User: What surface does this nanobody have to cover on the nitrogen fixation protein NifU from Carnobacteriaceae?

Target: MGLSKLDQLYRQVILDHSQHPHHYGKLDESTRTIELNNPTCGDVIQLHFLIEDDRITDIRFSGHGCTISKASASMMTDLMVGKTLEEALQLEKQFSLLVQGEEVQDVEELGDAVLLSGVAKFPARIKCATLSWKALEKALAE

Starting nanobody: DVQLQESGGGLVQAGGSLRLSCAASGSIDTLYVIGWWRQAPGKEREFVARIILIDIINLADSVKGRFTISIDSAENTLALQMNRLKPEDTAVYYCFALRSSSYWGQGTQVTVSS

Folding the sequences together gives this model.
Amino acid sequence: MGLSKLDQLYRQVILDHSQHPHHYGKLDESTRTIELNNPTCGDVIQLHFLIEDDRITDIRFSGHGCTISKASASMMTDLMVGKTLEEALQLEKQFSLLVQGEEVQDVEELGDAVLLSGVAKFPARIKCATLSWKALEKALAE
Amino acid sequence: DVQLQESGGGLVQAGGSLRLSCAASGSIDTLYVIGWWRQAPGKEREFVARIILIDIINLADSVKGRFTISIDSAENTLALQMNRLKPEDTAVYYCFALRSSSYWGQGTQVTVSS
Repeated sequence: MGLSKLDQLYRQVILDHSQHPHHYGKLDESTRTIELNNPTCGDVIQLHFLIEDDRITDIRFSGHGCTISKASASMMTDLMVGKTLEEALQLEKQFSLLVQGEEVQDVEELGDAVLLSGVAKFPARIKCATLSWKALEKALAE
Repeated sequence: DVQLQESGGGLVQAGGSLRLSCAASGSIDTLYVIGWWRQAPGKEREFVARIILIDIINLADSVKGRFTISIDSAENTLALQMNRLKPEDTAVYYCFALRSSSYWGQGTQVTVSS
């Protein structure tokens, strides 16, 4: 049996983000930076933020990781540009609920990241999907 | 890019049933979210029911046990079965879809008389 059309779209969008990540790299003049790793699989992410007036005006990521962790970081950085810190933390909270299989109040605000909801069925993949989002939460909670 | 057309609204007595349908111009099983919102006169638009990635179903507390949401892949339509209707269910019901962008139908009126 072949993949459903949604499964095919899922794979294509995930691979596109992983192979051509948005906002990849570093910022020379960042306001905040953070590095976080997932010791289970060895994934490492670095985030660089430019923050002005409680708003993320630029965000970049780099590091090493599986297809899921890179695609998730690419989707996350797309979403967070232009957001206030409060908005960004709320989006991270909603994404965390989504990948754990919990009900999400404003799922329509998550853009392409909605495609990662399928990882809830595979607990080992949840950590891959959430690494960049947890790094963001940690960087912004200080 | 996604066009949505609702049908099936109308006038019904309290306790009655209606079935709303929403036709989509593109393949419905490629949408990230598809669902129903409603807006009563003088009220804000409120969530009724949705399907996320053709898998996860959410229903508003006010309609749980009375409404059922489903997809008919062969007809490429979304349906809302509304049972035991109450006057407070009176509203314009909008079909909603998410695929990169949000898309709304034009709405169909449901009126529940006492």

Reply: The surface is mostly helical, with some adjoining loop, and mixes hydrophobic side chains with acidic ones. Every structure and outcome here is computed, and no binding has been measured. Numbering runs sequentially along each chain, without an antibody scheme.

User: Would the nanobody's Tyr32Phe + Asn58Arg mutant bind more weakly than the starting design, or more strongly?

Reply: More weakly, by prediction. CDR1 loses a hydroxyl and CDR2 gains a positive charge. Neither design has a reliable placement on NifU, so contacts cannot explain the drop.

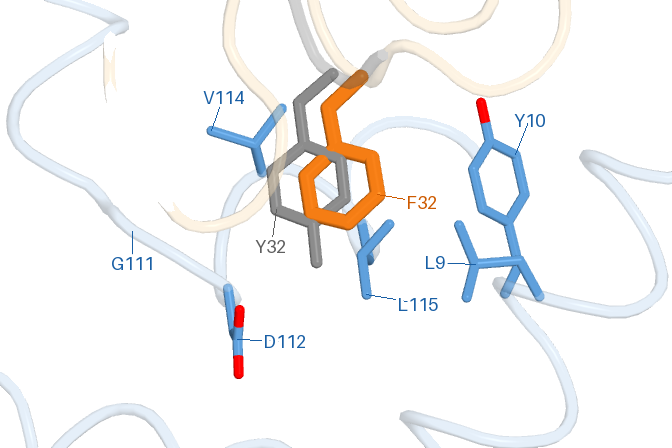
Tyr32Phe is shown with the old side chain gray, the new one orange, and target residues including Tyr10, Asp112 and Leu115 blue. Here and below, any dashes link polar atoms that lie close in one sampled model; the text follows the consensus of the predictions, so the two can differ.

User: Is Tyr32Asn + Phe96Ile an upgrade?

Reply: No, a predicted downgrade. CDR1 and CDR3 each lose an aromatic ring, and the pose stays uncertain.

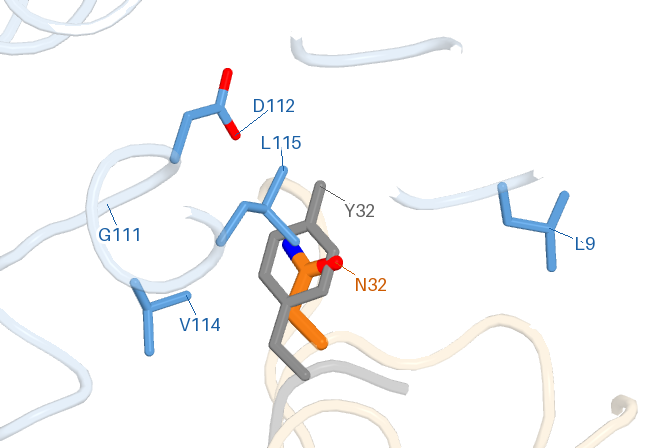
Tyr32Asn appears with target Leu9, Asp112 and Leu115.

User: If the starting design acquires Leu31His + Ser100Gly, which way does binding move?

Reply: Downward, in the model. CDR1 becomes more polar and CDR3 potentially more flexible, with no dependable interface to interpret.

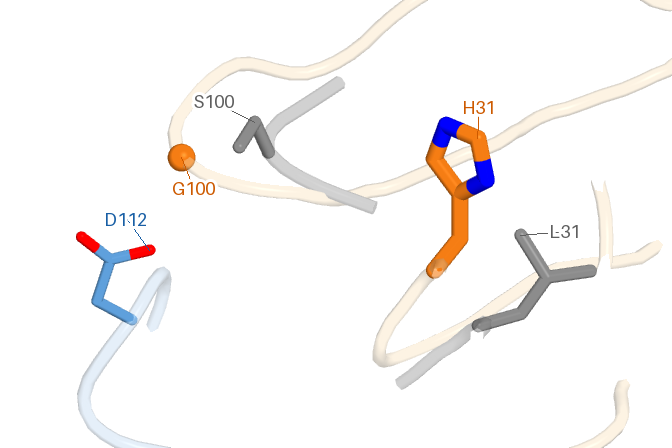
Leu31His + Ser100Gly is shown with target Asp112.

User: Does Asp55Glu + Asn58Asp push affinity up or down?

Reply: Down, as computed. CDR2 lengthens one acidic side chain and gains another. That might suit an acidic surface poorly, but the placement is too doubtful to tell.

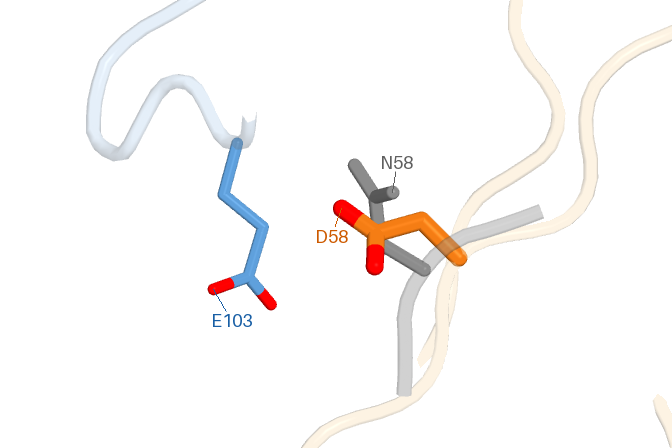
Asn58Asp appears with target Glu103.

User: Would Ser27Lys + Tyr32Phe weaken binding or strengthen it?

Reply: It is expected to weaken it. Adding a charge and removing a hydroxyl in CDR1 leaves the pose unresolved, and the starting design remains the incumbent.

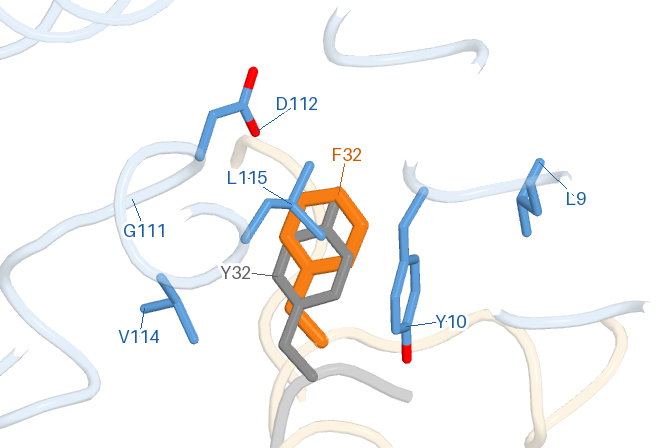
Tyr32Phe is drawn with target Tyr10, Asp112 and Leu115.

User: Is Tyr32Trp + Ile54Gly an upgrade?

Reply: Yes, a large predicted upgrade, and this mutant becomes the incumbent. The nanobody now takes a well-defined position. Its Trp32, in CDR1, lies against target Leu9, Tyr10, Val13 and Leu115 and hydrogen-bonds to target Asp112. Tryptophan seems suited to this spot, offering a broad ring to the hydrophobic patch and an NH to the neighboring acid.

In CDR2, Gly54 only grazes target Leu6 and Tyr10. Removing the isoleucine may relieve crowding, but the replacements arrive together, so neither gets sole credit.

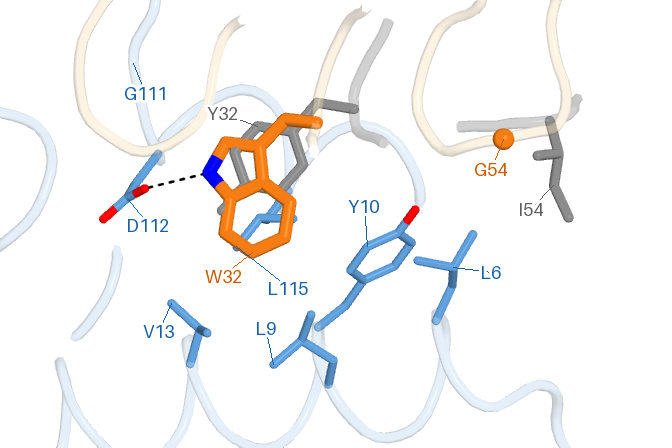
Tyr32Trp + Ile54Gly is shown with target Leu6, Leu9, Tyr10, Val13, Asp112 and Leu115.

User: Suppose the incumbent acquires Trp32Leu + Leu53Met. Where does binding go?

Reply: Sharply downward, by prediction, and the pose becomes uncertain. Leucine lacks the ring and hydrogen-bond donor of binder Trp32. Methionine may also disturb CDR2, where Leu53 rests on target Tyr10 and Val114 and makes a backbone hydrogen bond to that tyrosine.

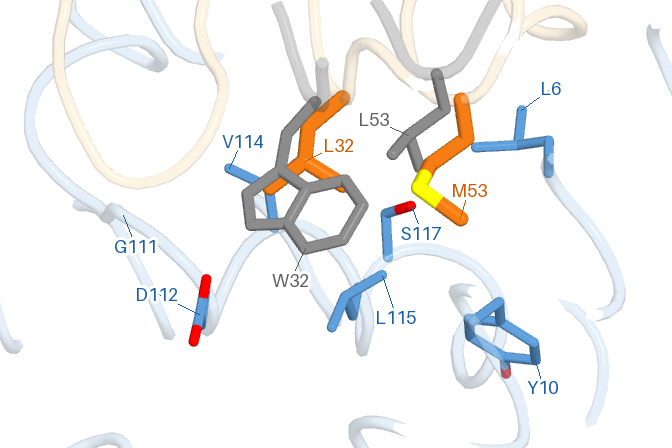
Trp32Leu + Leu53Met appears with target Tyr10, Asp112, Val114 and Leu115.

User: What is your view of Leu53Ser + Gly54Asp: affinity up or down?

Reply: Far down, in the model, with no trustworthy placement. Serine gives up the hydrophobic bulk of binder Leu53, while aspartate adds charge where glycine sits near target Leu6 and Tyr10. Either could be a poor match for that largely nonpolar patch.

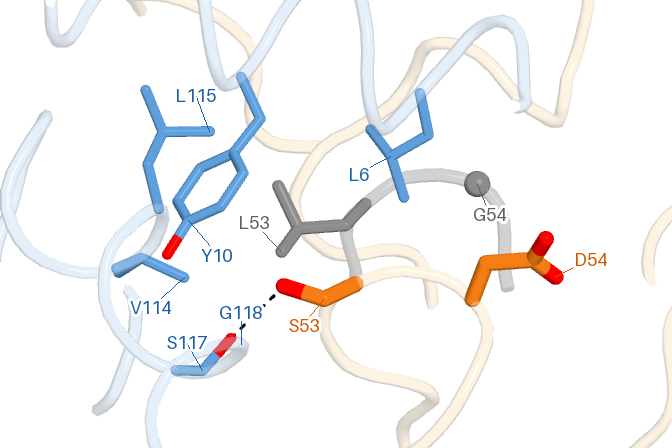
Leu53Ser + Gly54Asp is drawn with target Leu6, Tyr10 and Val114.

User: Would Arg50Phe + Leu53Val bind more weakly than the incumbent, or more strongly?

Reply: Much more weakly, as computed, and without a settled pose. The incumbent's Arg50, in CDR2, forms a salt bridge with target Glu108, lies against Val107 and hydrogen-bonds to the backbone of Val104 and Gln105. Phenylalanine cannot supply those polar links, though the shorter valine at binder position 53 may also contribute.

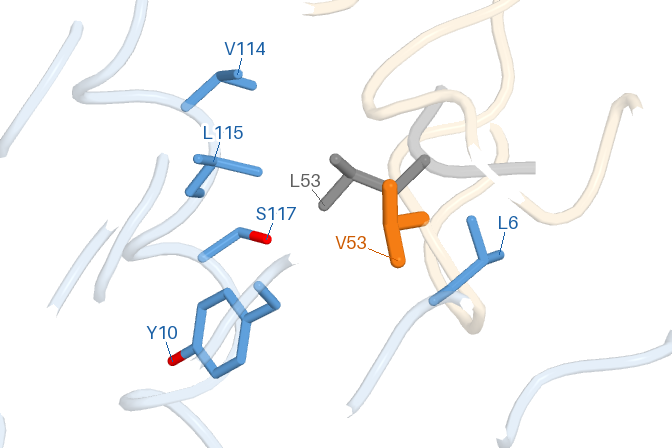
Leu53Val appears with target Tyr10, Val114 and Leu115.

User: Does Ile52Val + Leu98Arg count as an upgrade?

Reply: Yes, a large one by prediction, and both replacements carry forward. In CDR3, Arg98 keeps leucine's contacts with target Glu108 and Gly111 and adds a hydrogen bond to the Glu108 backbone. Its long, positively charged side chain plausibly suits this acidic stretch.

In CDR2, Ile52 packs against target Val107, whereas Val52 only brushes Val107 and Val114. Elsewhere, target Val114 trades contact with binder Leu53 for Trp32, binder Val33 meets target Glu108, and binder Ser100 now bonds to target Asp112 through its backbone. The gain may reflect this whole adjustment.

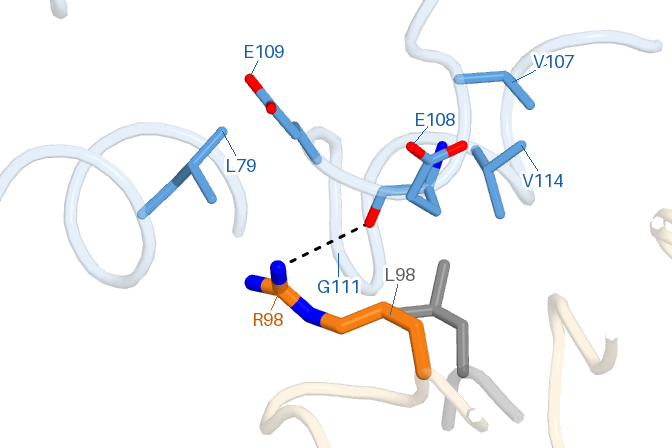
Leu98Arg is shown with target Leu79, Glu108, Glu109 and Gly111.

User: If the incumbent takes on Asp29Ser + Arg50Tyr, which way does binding move?

Reply: Steeply downward, the model suggests, leaving no reliable pose. In CDR1, Asp29 contacts target Leu6, which serine may not reach. Tyrosine also cannot reproduce the salt bridge from binder Arg50 to target Glu108.

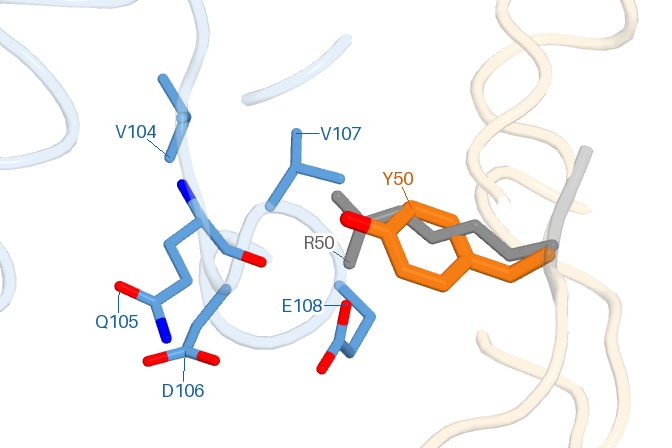
Arg50Tyr is laid onto the earlier design's pose, with target Val104, Gln105, Val107 and Glu108.

User: Does Trp32Tyr + Arg98Leu raise affinity or lower it?

Reply: It greatly lowers predicted affinity. Binder Tyr32 still bonds to target Asp112 and touches Val114 and Leu115, along with Gly111, but misses Leu9, Tyr10 and Val13. Binder Leu98 keeps its packing but lacks the bond to the target's Glu108 backbone.

Binder Asp29 and Val33 lose contacts too, and Leu53 loses its bond to target Tyr10. New contacts from binder Leu53 and Ser100 apparently do not compensate. Tryptophan's longer reach probably matters, although these two reversions cannot be separated.

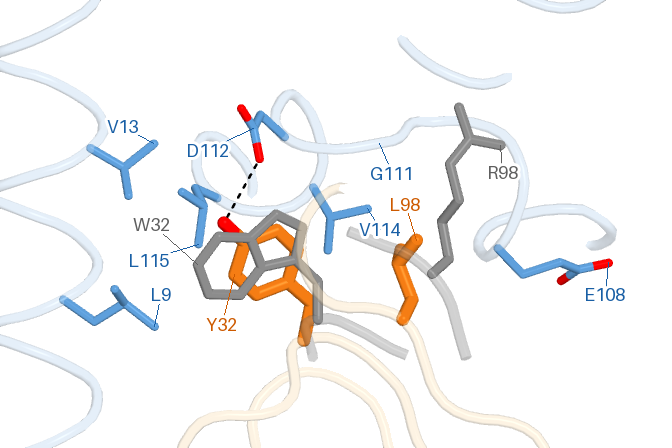
Trp32Tyr + Arg98Leu appears with target Leu9, Val13, Glu108, Asp112 and Leu115.

User: Would Arg50Ser + Ser100Gln make a weaker binder or a stronger one?

Reply: A much weaker one is expected, with its placement in doubt. Serine is too short to replace binder Arg50's network and has no charge. In CDR3, the larger glutamine might disturb Ser100's backbone bond to target Asp112.

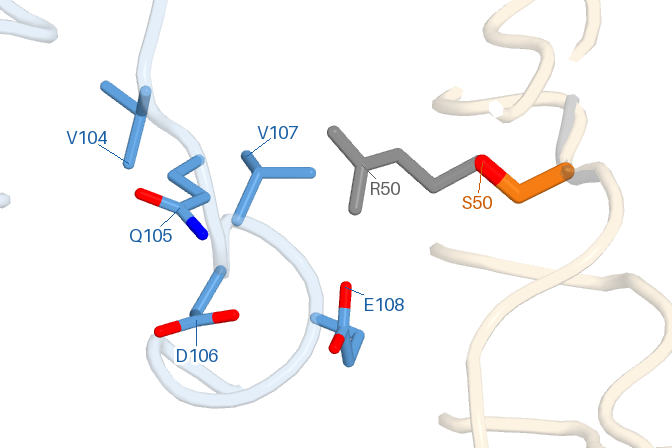
Arg50Ser is overlaid on the earlier design's pose, with target Val104, Gln105 and Glu108.

User: Is Phe96Arg + Ser100Gly an upgrade?

Reply: No, a large computed downgrade, with no clear pose. Binder Phe96 lies against target Glu108, and arginine may fit poorly there despite its complementary charge. Glycine could also loosen the part of CDR3 that bonds to target Asp112.

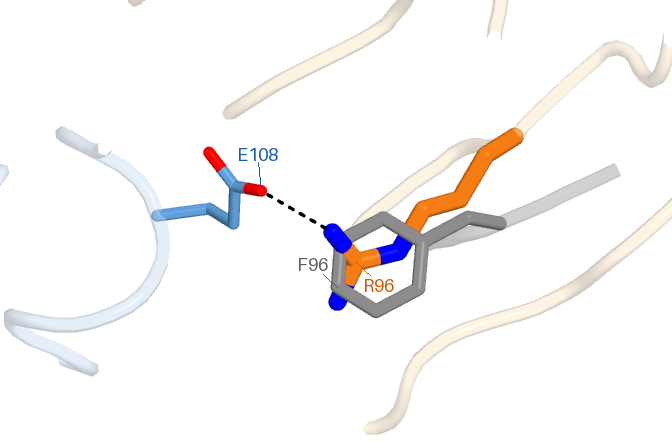
Phe96Arg is drawn with target Glu108.

User: With Arg50Lys + Arg98Gln added to the incumbent, where would binding move?

Reply: Downward, by prediction. Binder Lys50 keeps the salt bridge to target Glu108 and the bond to Gln105, but loses Val104 and Val107. Binder Gln98 keeps its packing and shifts its hydrogen bond from the backbone of target Glu108 to that of Gly111. Binder Val52 gains contact with target Val107, and Ser100 gains a bond to target Asp112. Retaining the charge at binder position 50 may explain why this loss is milder than with phenylalanine, tyrosine or serine.

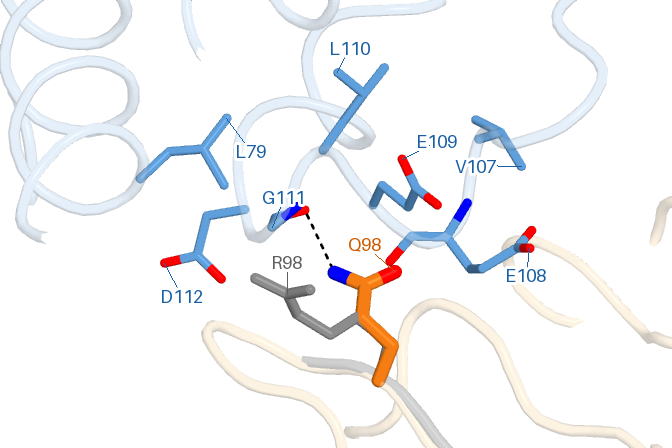
Arg98Gln appears with target Glu108, Gly111 and Asp112.

User: Would you say Thr30Asn + Asp55Ser pushes affinity up or down?

Reply: Up, in the model, making this mutant the incumbent. In CDR1, Thr30 rests on target Leu9, whereas Asn30 hardly reaches it, and binder Trp32 loses its contact with that leucine as well. CDR2 position 55 has no consistent target contact before or after. The contacts do not explain the gain, though shedding a negative charge could help against an acidic surface.

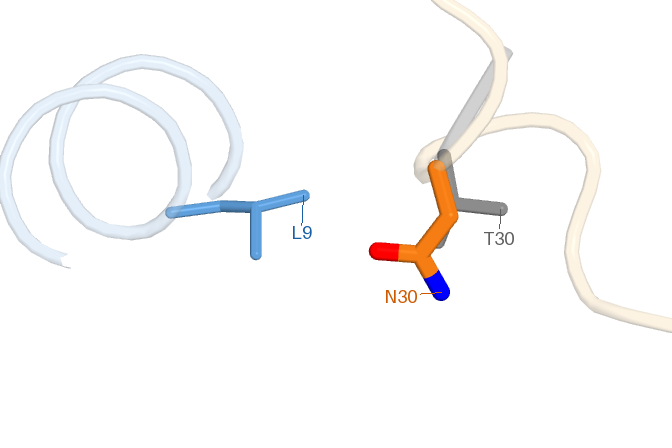
Thr30Asn is shown with target Leu9.

User: Would Trp32Leu + Arg50Trp bind more weakly or more strongly?

Reply: Far more weakly, as predicted, with no dependable placement. The binder loses both the ring that covers target Tyr10, Val13, Val114 and Leu115 and the charge that pairs with Glu108, probably removing two anchors at once.

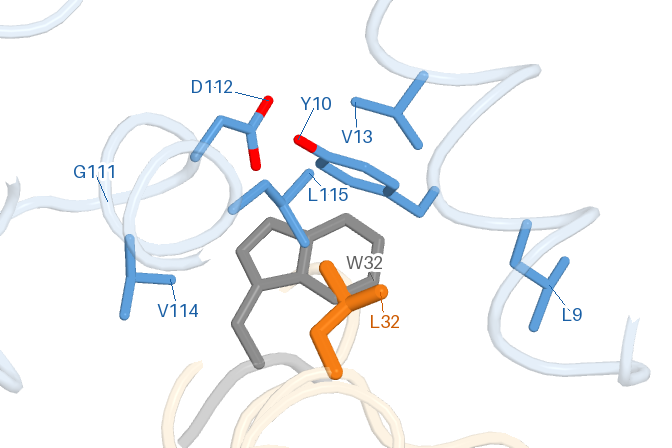
Trp32Leu appears with target Tyr10, Val13, Asp112, Val114 and Leu115.

User: Which design comes out best overall?

Reply: The one carrying Thr30Asn + Tyr32Trp + Ile52Val + Ile54Gly + Asp55Ser + Leu98Arg. It is predicted to be far better than the start, with a confidently modelled interface.

Its sequence: DVQLQESGGGLVQAGGSLRLSCAASGSIDNLWVIGWWRQAPGKEREFVARIVLGSIINLADSVKGRFTISIDSAENTLALQMNRLKPEDTAVYYCFARRSSSYWGQGTQVTVSS

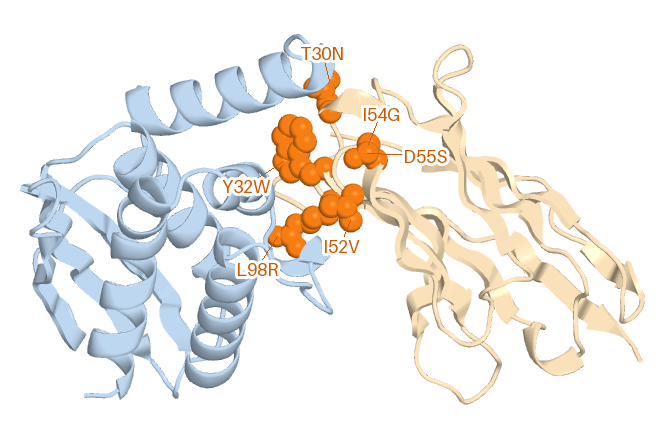
The final complex shows the target in pale blue and the binder in pale orange, with side chains that differ from the start as orange spheres.

User: What does this target want from a binder?

Reply: The predictions favor tryptophan at binder position 32, covering target Tyr10, Val13, Val114 and Leu115 while bonding to Asp112. They also favor arginines at binder positions 50 and 98, the first pairing with target Glu108 and both bonding to target backbone. Binder Val33, Phe96 and framework Trp37 add nonpolar packing around that glutamate.

Supporting contacts run from binder Asp29 to target Leu6, Leu53 to target Tyr10, and the Ser100 backbone to target Asp112. The favored CDR2 keeps leucine at 53 and glycine at 54.

In the binder, the predictions argue against shrinking position 32, removing the positive charge at 50, making 53 and 54 polar, or putting a charge at 96. Every mutant carries two replacements, so these preferences for single positions remain inferences.